Biochemist: The target is ribonuclease Z from Flavobacteriia: MIIEKTDIATVIRNEKLSILDFFSNFSKNYAKFKNENLILDFSKSKGVDKENILLFLPIVKQHKNNGRSIVIILNEIEADNFPDEIIVVPTLVEGIDIIEMENIERDLGF

The starting minibinder is: MTQEEIIRILAKFLARQEERRDDASPSVRRYFRRFLKRNRKIFEELGRRDPGLRPALDALFRAIDRA

Structure prediction before any mutation:
């Protein structure tokens, strides 16, 4: 996992792991990230399907309950039939835009 | 968060939707529509307090409603 911290989010990139191995590593380390906005960047990942992404649903729900955003970058799968909690966008730029919108929403709602 | 910052971010989204037209991500479009819908009252209040924002907000809602 390649980790890059930015002003609005921590970007966690997968280049070499299977999604299952990435999920296992991310889950074991999740406590380190629980209070940050997160972008999980799978744009270089191979063999990613809907079932792989659905593995993240419990952590995504937990992260949203912590009051923080989590967005997945994947340019090969349309996200029409994912649960509303799972946000998949094709590019990092769009992922950043989603997080900025959610930061606005948190400010407006509180 | 300032009204200018909100409008700047929404304008960026509109510009990206226009640029990506036929290739636009359905998940981004769905998220944007849901975001505007669940915060509609707040955006309407902003347009009432700052009439200069109203045309941009109206255009945004029309663009999303067309999809």
């Amino acid at each position: 996992m390649i980790i890059e911290k930015t002003d609005i989010a921590t970007v966690i990139r997968n280049e070499k792991l299977s999604i299952l191995d990435f999920f296992s590593n991310f889950s074991k380390n999740y406590a380190k990230f629980k209070n940050e906005n997160l972008i999980l960047d799978f744009s270089k990942s191979k063999g990613v399907d809907k079932e792989n992404i659905l593995l993240f649903l419990p952590i995504v729900k937990q992260h949203k309950n912590n009051g923080r955003s989590i967005v997945i970058i994947l340019n090969e799968i349309e996200a029409d039939n994912f649960p509303d909690e799972i946000i998949v966008v094709p590019t990092l730029v769009e992922g950043i835009d989603i997080i900025e919108m959610e930061n606005i929403e948190r400010d407006l709602g509180f | 968060m300032t009204q200018e910052e909100i409008i700047r971010i929404l304008a960026k989204f509109l510009a990206r939707q226009e640029e990506r037209r036929d290739d636009a991500s359905p998940s981004v479009r769905r998220y944007f529509r849901r975001f505007l819908k669940r915060n509609r009252k707040i955006f309407e209040e902003l347009g009432r307090r700052d009439p200069g924002l109203r045309p941009a907000l109206d255009a945004l809602f029309r663009a999303i409603d067309r999809a």

Structural biologist: All structures and outcomes here come from computer prediction, not measurement.

Biochemist: The first trial changes binder arginine 34 to tyrosine. What happens?

Structural biologist: The edit is predicted to be harmful. Arg34, in the second helix, lies against the target's Asp84, and with tyrosine no reliable binding arrangement emerges. A positive side chain may suit that acidic neighbor better.

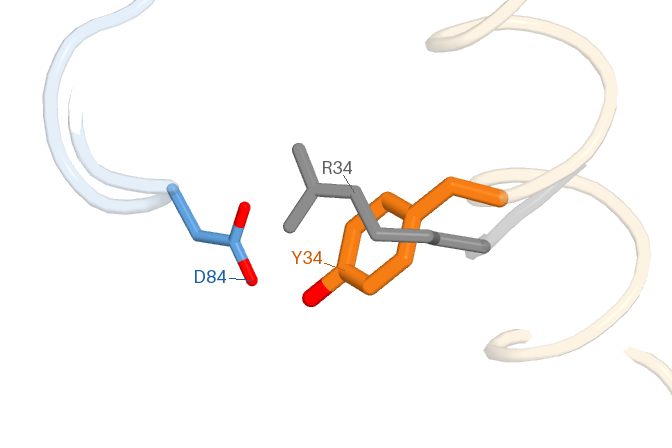
Arginine 34 to tyrosine, overlaid on the earlier pose near Asp84, with the old side chain gray, the new orange and target residues blue. Each close-up shows one of several predicted models, with close polar atoms joined by dashes; the text goes by what most predictions agree on, which may be fewer bonds.

Biochemist: What about proline 26 to lysine?

Structural biologist: That is predicted to be harmless, though no gain. Pro26 touches target Glu78, while lysine finds no lasting partner, so the contact seems dispensable. The starting sequence remains the working design.

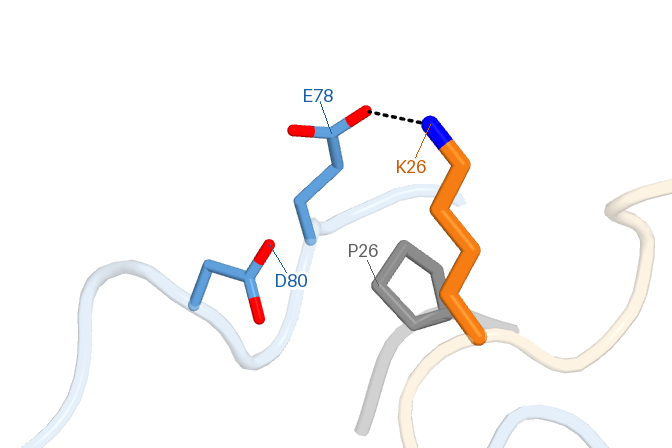
Proline 26 to lysine, beside target Glu78 and Asp80.

Biochemist: And phenylalanine 13 to tyrosine, arginine 16 to methionine, arginine 20 to lysine and phenylalanine 32 to lysine?

Structural biologist: Together they are predicted to be harmful, and the binder's placement becomes uncertain. Both phenylalanines touched target Met101, while Arg16 and Arg20 formed salt bridges to target Asp97 and Glu94. Burying a charge at position 32 could be costly, but no edit can be singled out.

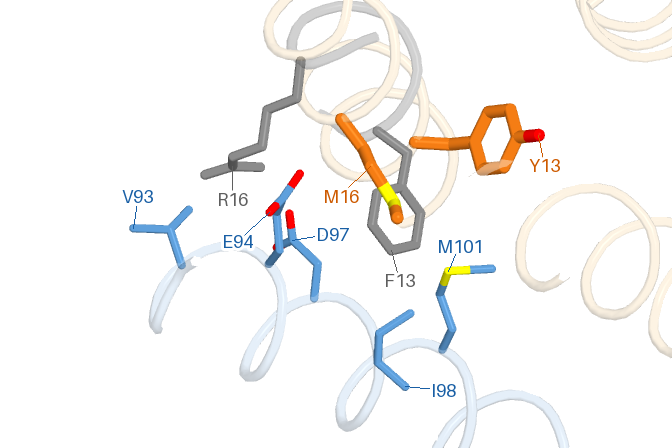
Arginine 16 to methionine and phenylalanine 13 to tyrosine, overlaid on the earlier pose near target Val93, Asp97 and Met101.

Biochemist: How does valine 28 to phenylalanine fare?

Structural biologist: It is predicted to be helpful and joins the working design. Valine, early in the second helix, met target Val89 and Glu94. The ring extends along the target helix to Glu94, Asp97, Ile98 and Met101, probably burying nonpolar surface that valine cannot reach.

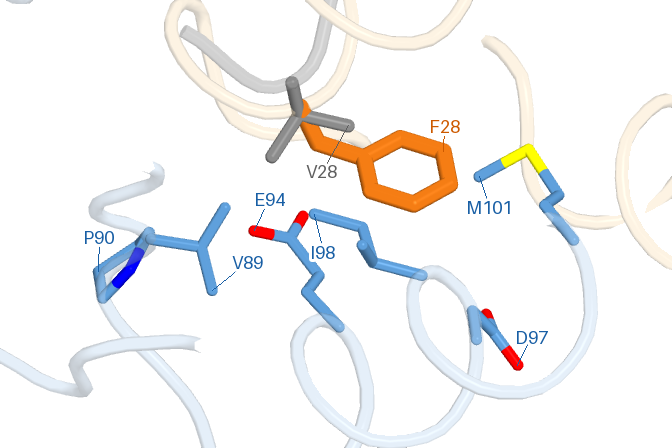
Valine 28 to phenylalanine, among target Val89, Glu94, Asp97, Ile98 and Met101.

Biochemist: Next come arginine 20 to leucine, proline 26 to aspartate, serine 27 to proline and arginine 38 to serine.

Structural biologist: A harmful set, by prediction, and the binder shifts. The arginines' salt bridges to target Asp97 and Glu105 disappear, as does Ser27's hydrogen bond to the target's Val88 backbone. Asp26 also brings negative charge close to target Glu94. Any of these could contribute.

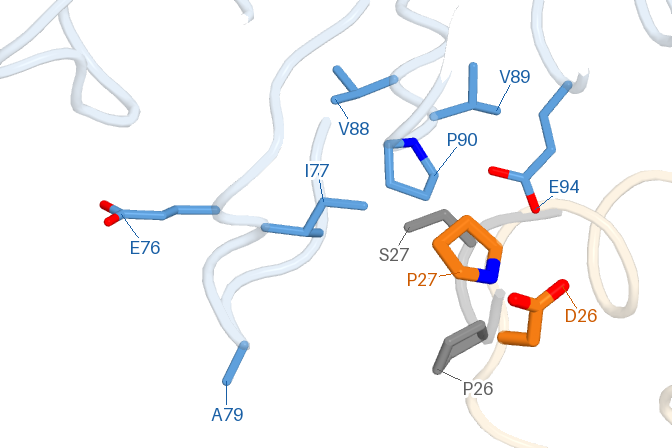
Serine 27 to proline and proline 26 to aspartate, near target Val88, Pro90 and Glu94.

Biochemist: Isoleucine 42 to methionine?

Structural biologist: The prediction is harmless, with little change, so isoleucine stays. This second-helix position touches target Leu108, and methionine adds Phe110 without evident benefit.

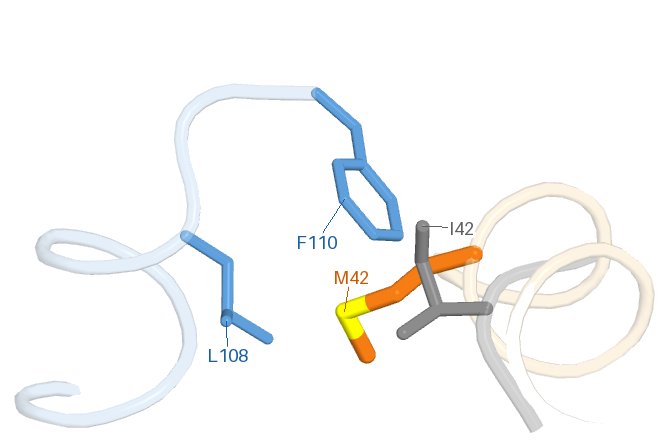
Isoleucine 42 to methionine, with target Leu108 and Phe110.

Biochemist: What does arginine 16 to leucine do?

Structural biologist: It too is predicted to be harmless, and is not adopted. Salt bridges from the first helix to target Asp97 and Glu100 give way to simple contact with Asp97. New hydrogen bonds from binder Arg30 and Arg34 to the target backbone may compensate.

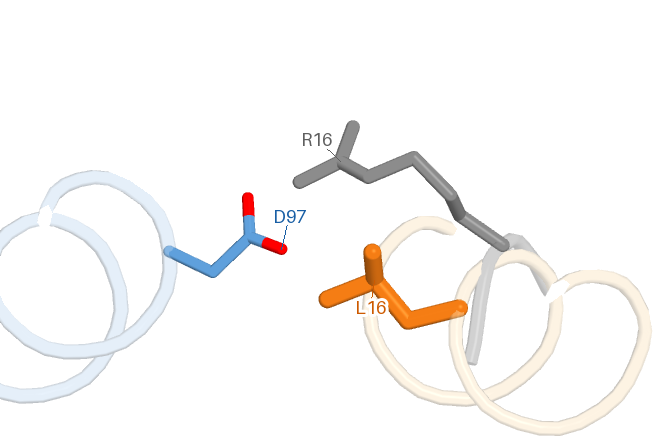
Arginine 16 to leucine beside target Asp97, with the old binder overlaid on the new pose.

Biochemist: And isoleucine 42 to valine?

Structural biologist: Again the prediction is harmless, leaving the working design unchanged. Valine, like methionine, meets target Leu108 and Phe110, so side-chain size seems to matter little here.

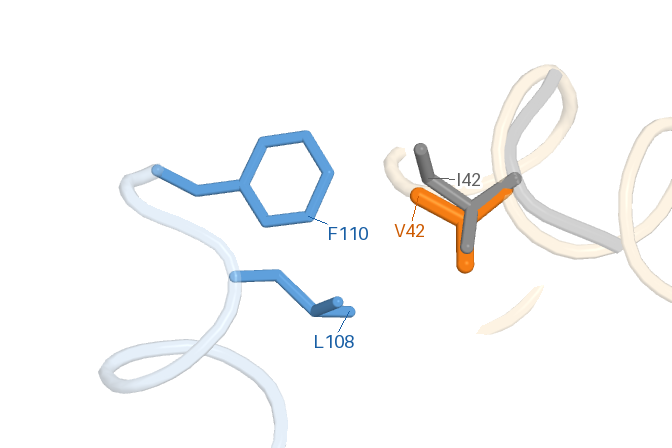
Isoleucine 42 to valine, with target Leu108 and Phe110.

Biochemist: Now isoleucine 9 to arginine, serine 27 to threonine, leucine 46 to alanine and alanine 67 to serine.

Structural biologist: These are predicted to be helpful, and all carry forward. Ile9, in the first helix, touched target Ile104; arginine instead forms salt bridges to Glu100 and Asp107, a plausible source of the gain. Thr27 gives up the hydrogen bond to target Val88 but touches Ala79 as well as Val89. Positions 46 and 67 make no persistent target contact.

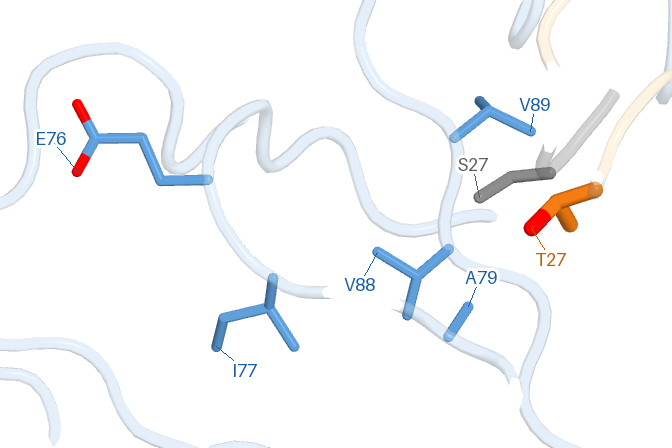
Serine 27 to threonine, near target Ala79, Val88 and Val89.

Biochemist: What of arginine 9 to lysine, leucine 10 to glutamine, alanine 24 to leucine and arginine 49 to lysine?

Structural biologist: The combination is predicted to be very harmful. Lys9 holds neither of arginine's salt bridges, and binder Arg16 and Gln17 lose their bonds to target Asp97. Polar Gln10 presses against nonpolar target Ile104, while contacts at 24 and 49 hardly change. The weakened polar network may be responsible.

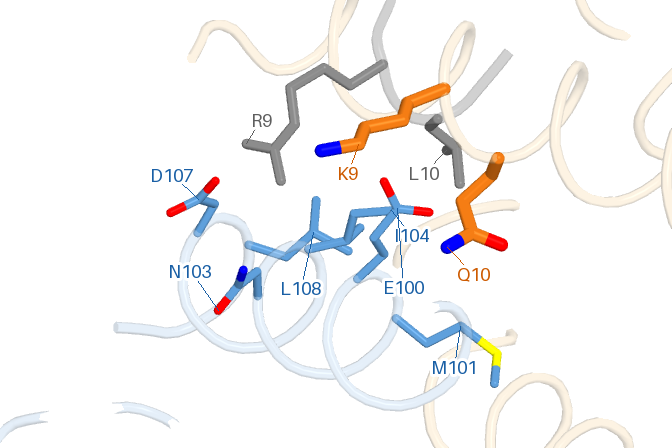
Arginine 9 to lysine and leucine 10 to glutamine, near target Glu100, Ile104 and Asp107.

Biochemist: Suppose arginine 9 to lysine comes with phenylalanine 28 to glycine and glutamate 45 to leucine.

Structural biologist: That is predicted to be harmful. Lys9 pairs with target Asp107 but not Glu100, and Gly28 only grazes target Glu94, abandoning the surface the ring covered. Either loss could matter. Position 45 has no stable target partner before or after.

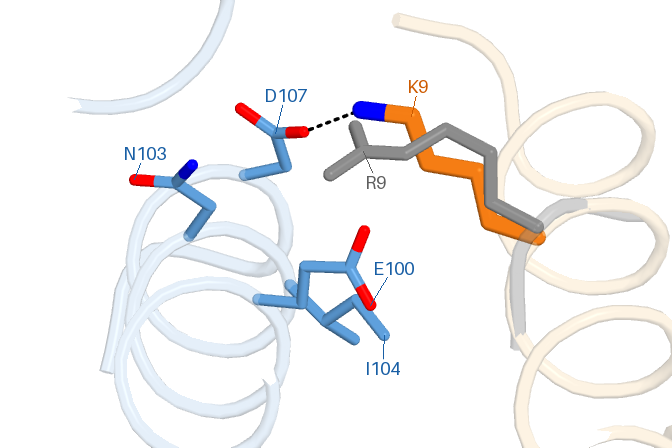
Arginine 9 to lysine, near target Glu100, Ile104 and Asp107.

Biochemist: And arginine 20 to asparagine, phenylalanine 28 to leucine, arginine 38 to tyrosine and alanine 46 to proline?

Structural biologist: Very harmful, the prediction says. Salt bridges to target Asp97 and Glu105 vanish, and Leu28 keeps target Glu94 and Ile98 but misses Asp97 and Met101. Proline may also distort the second helix, so the cause is unresolved.

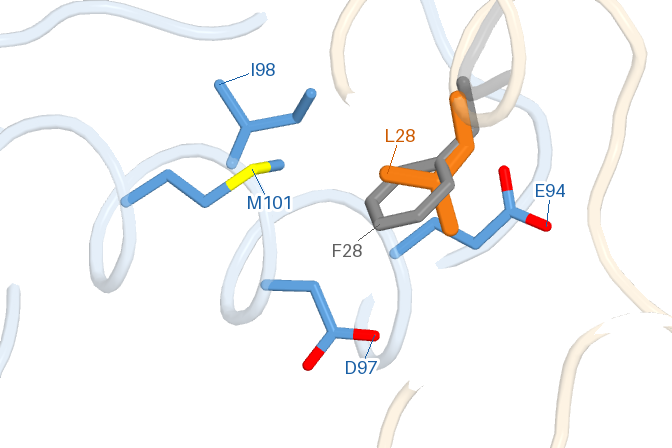
Phenylalanine 28 to leucine, with target Glu94, Asp97, Ile98 and Met101.

Biochemist: How about leucine 10 to glutamate alone?

Structural biologist: The edit is predicted to be harmful. Leucine only brushes target Ile104, whereas glutamate lies against it, and binder Arg9 loses its bridge to target Glu100. A negative charge probably suits neither that nonpolar residue nor its acidic surroundings.

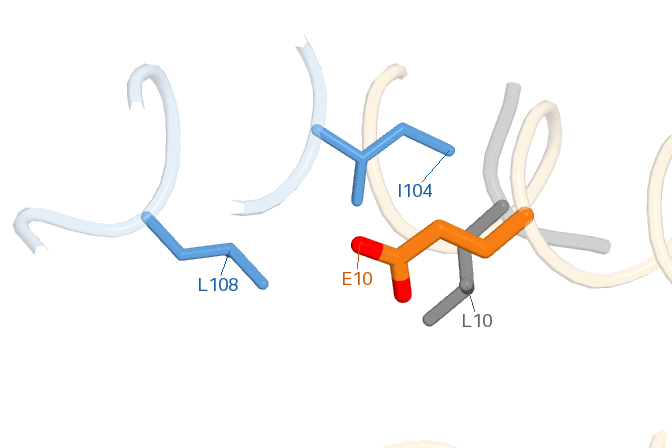
Leucine 10 to glutamate, near target Ile104 and Leu108.

Biochemist: Then serine 25 to arginine, phenylalanine 28 to histidine and tyrosine 31 to phenylalanine?

Structural biologist: They are predicted to be very harmful, leaving no dependable model of the complex. Ser25, in the loop between the helices, hydrogen-bonded to target Glu94, and Tyr31 to target Glu102. Removing both hydroxyls while making position 28 more polar may undermine this whole region.

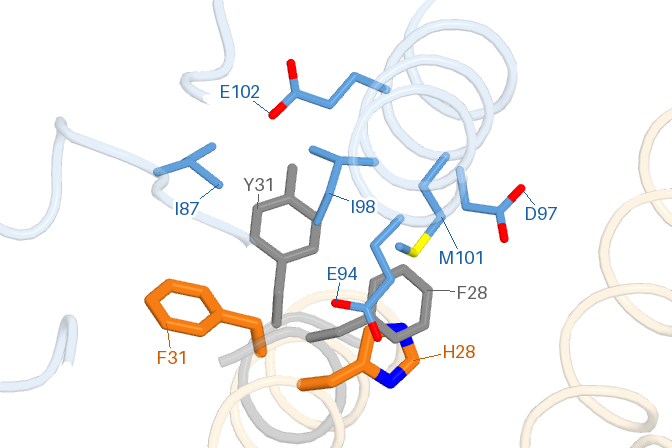
Tyrosine 31 to phenylalanine and phenylalanine 28 to histidine, overlaid on the earlier pose near target Glu94, Ile98, Met101 and Glu102.

Biochemist: What about arginine 9 to leucine by itself?

Structural biologist: It is predicted to be harmful. Leucine touches target Ile104 but cannot bridge Glu100 and Asp107. Because the edit stands alone, it supports the idea that those salt bridges matter.

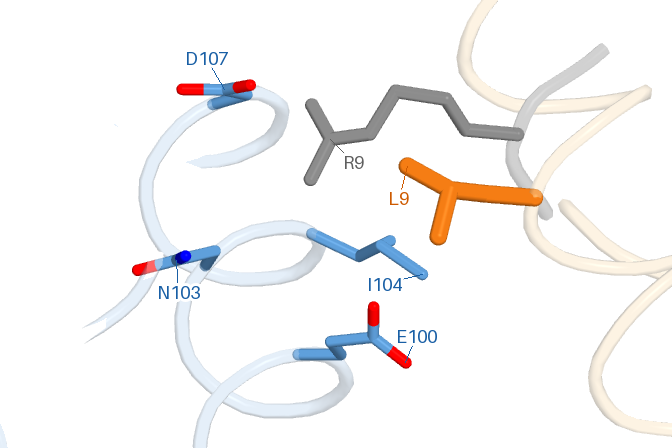
Arginine 9 to leucine, near target Glu100, Ile104 and Asp107.

Biochemist: And methionine 1 to proline?

Structural biologist: This one is predicted to be helpful, and is kept. At the binder's N-terminus, proline rests against target Asp107, which methionine only skimmed. Binder Tyr31 also trades target Met101 and Glu102 for Val89 and the Ile86 backbone. These contacts don't clearly explain the gain.

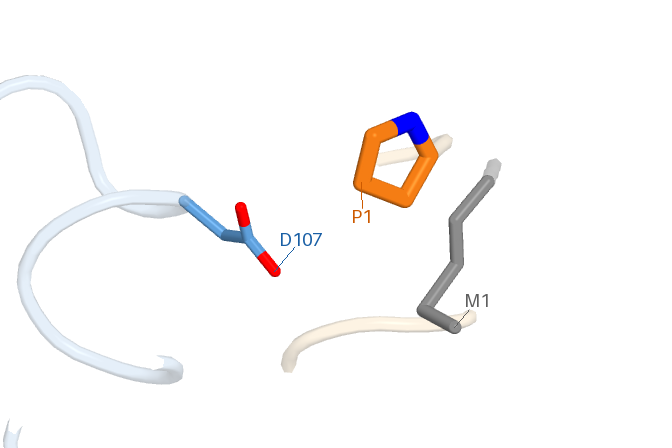
Methionine 1 to proline, beside target Asp107.

Biochemist: What about phenylalanine 13 to leucine, glutamine 17 to isoleucine and isoleucine 42 to serine?

Structural biologist: The set is predicted to be very helpful and enters the working design. Leu13 keeps the ring's contacts with target Asp97, Glu100, Met101 and Ile104. Ile17 swaps a hydrogen bond to target Asp97 for light contact with Asp97 and Met101, and Ser42 retains target Phe110 but not Leu108. The first helix may sit more snugly, but the contacts leave so large a gain unexplained.

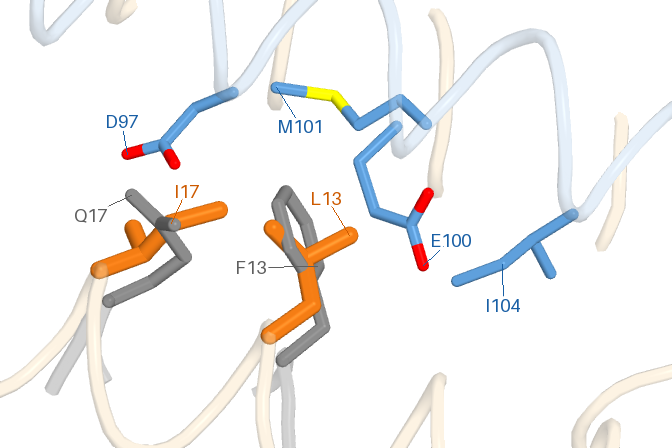
Phenylalanine 13 to leucine and glutamine 17 to isoleucine, with target Asp97, Glu100, Met101 and Ile104.

Biochemist: Which design comes out best overall?

Structural biologist: That last one, with a confidently modelled interface and predicted binding far better than the start's: PTQEEIIRRLAKLLARIEERRDDASPTFRRYFRRFLKRNRKSFEEAGRRDPGLRPALDALFRAIDRS

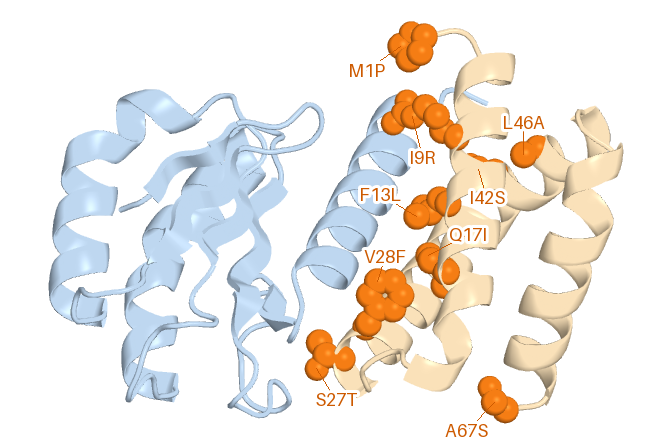
The final complex, with the target pale blue, the binder pale orange and side chains that differ from the start as orange spheres.

Biochemist: So what does this target want from a binder?

Structural biologist: The predictions favor nonpolar side chains along its helical Ile98, Met101 and Ile104, flanked by arginines for its acidic residues. Single edits support binder Phe28 for reach, Arg9 to bridge target Glu100 and Asp107, and proline at position 1. Binder Leu13, Tyr31, Phe32 and Phe35 surround target Met101.

Binder Arg20 and Arg38 supply salt bridges, and Ser25 and Tyr31 hydrogen bonds, though these were changed only in groups. Ile17 and Ser42 are likewise favored only together with Leu13. Positions 16, 26 and 42 tolerate some variation.

The predictions argue against glutamate at 10, leucine at 9 and tyrosine at 34 and, less directly, against shrinking Phe28 or adding negative charge near the target's acidic surface.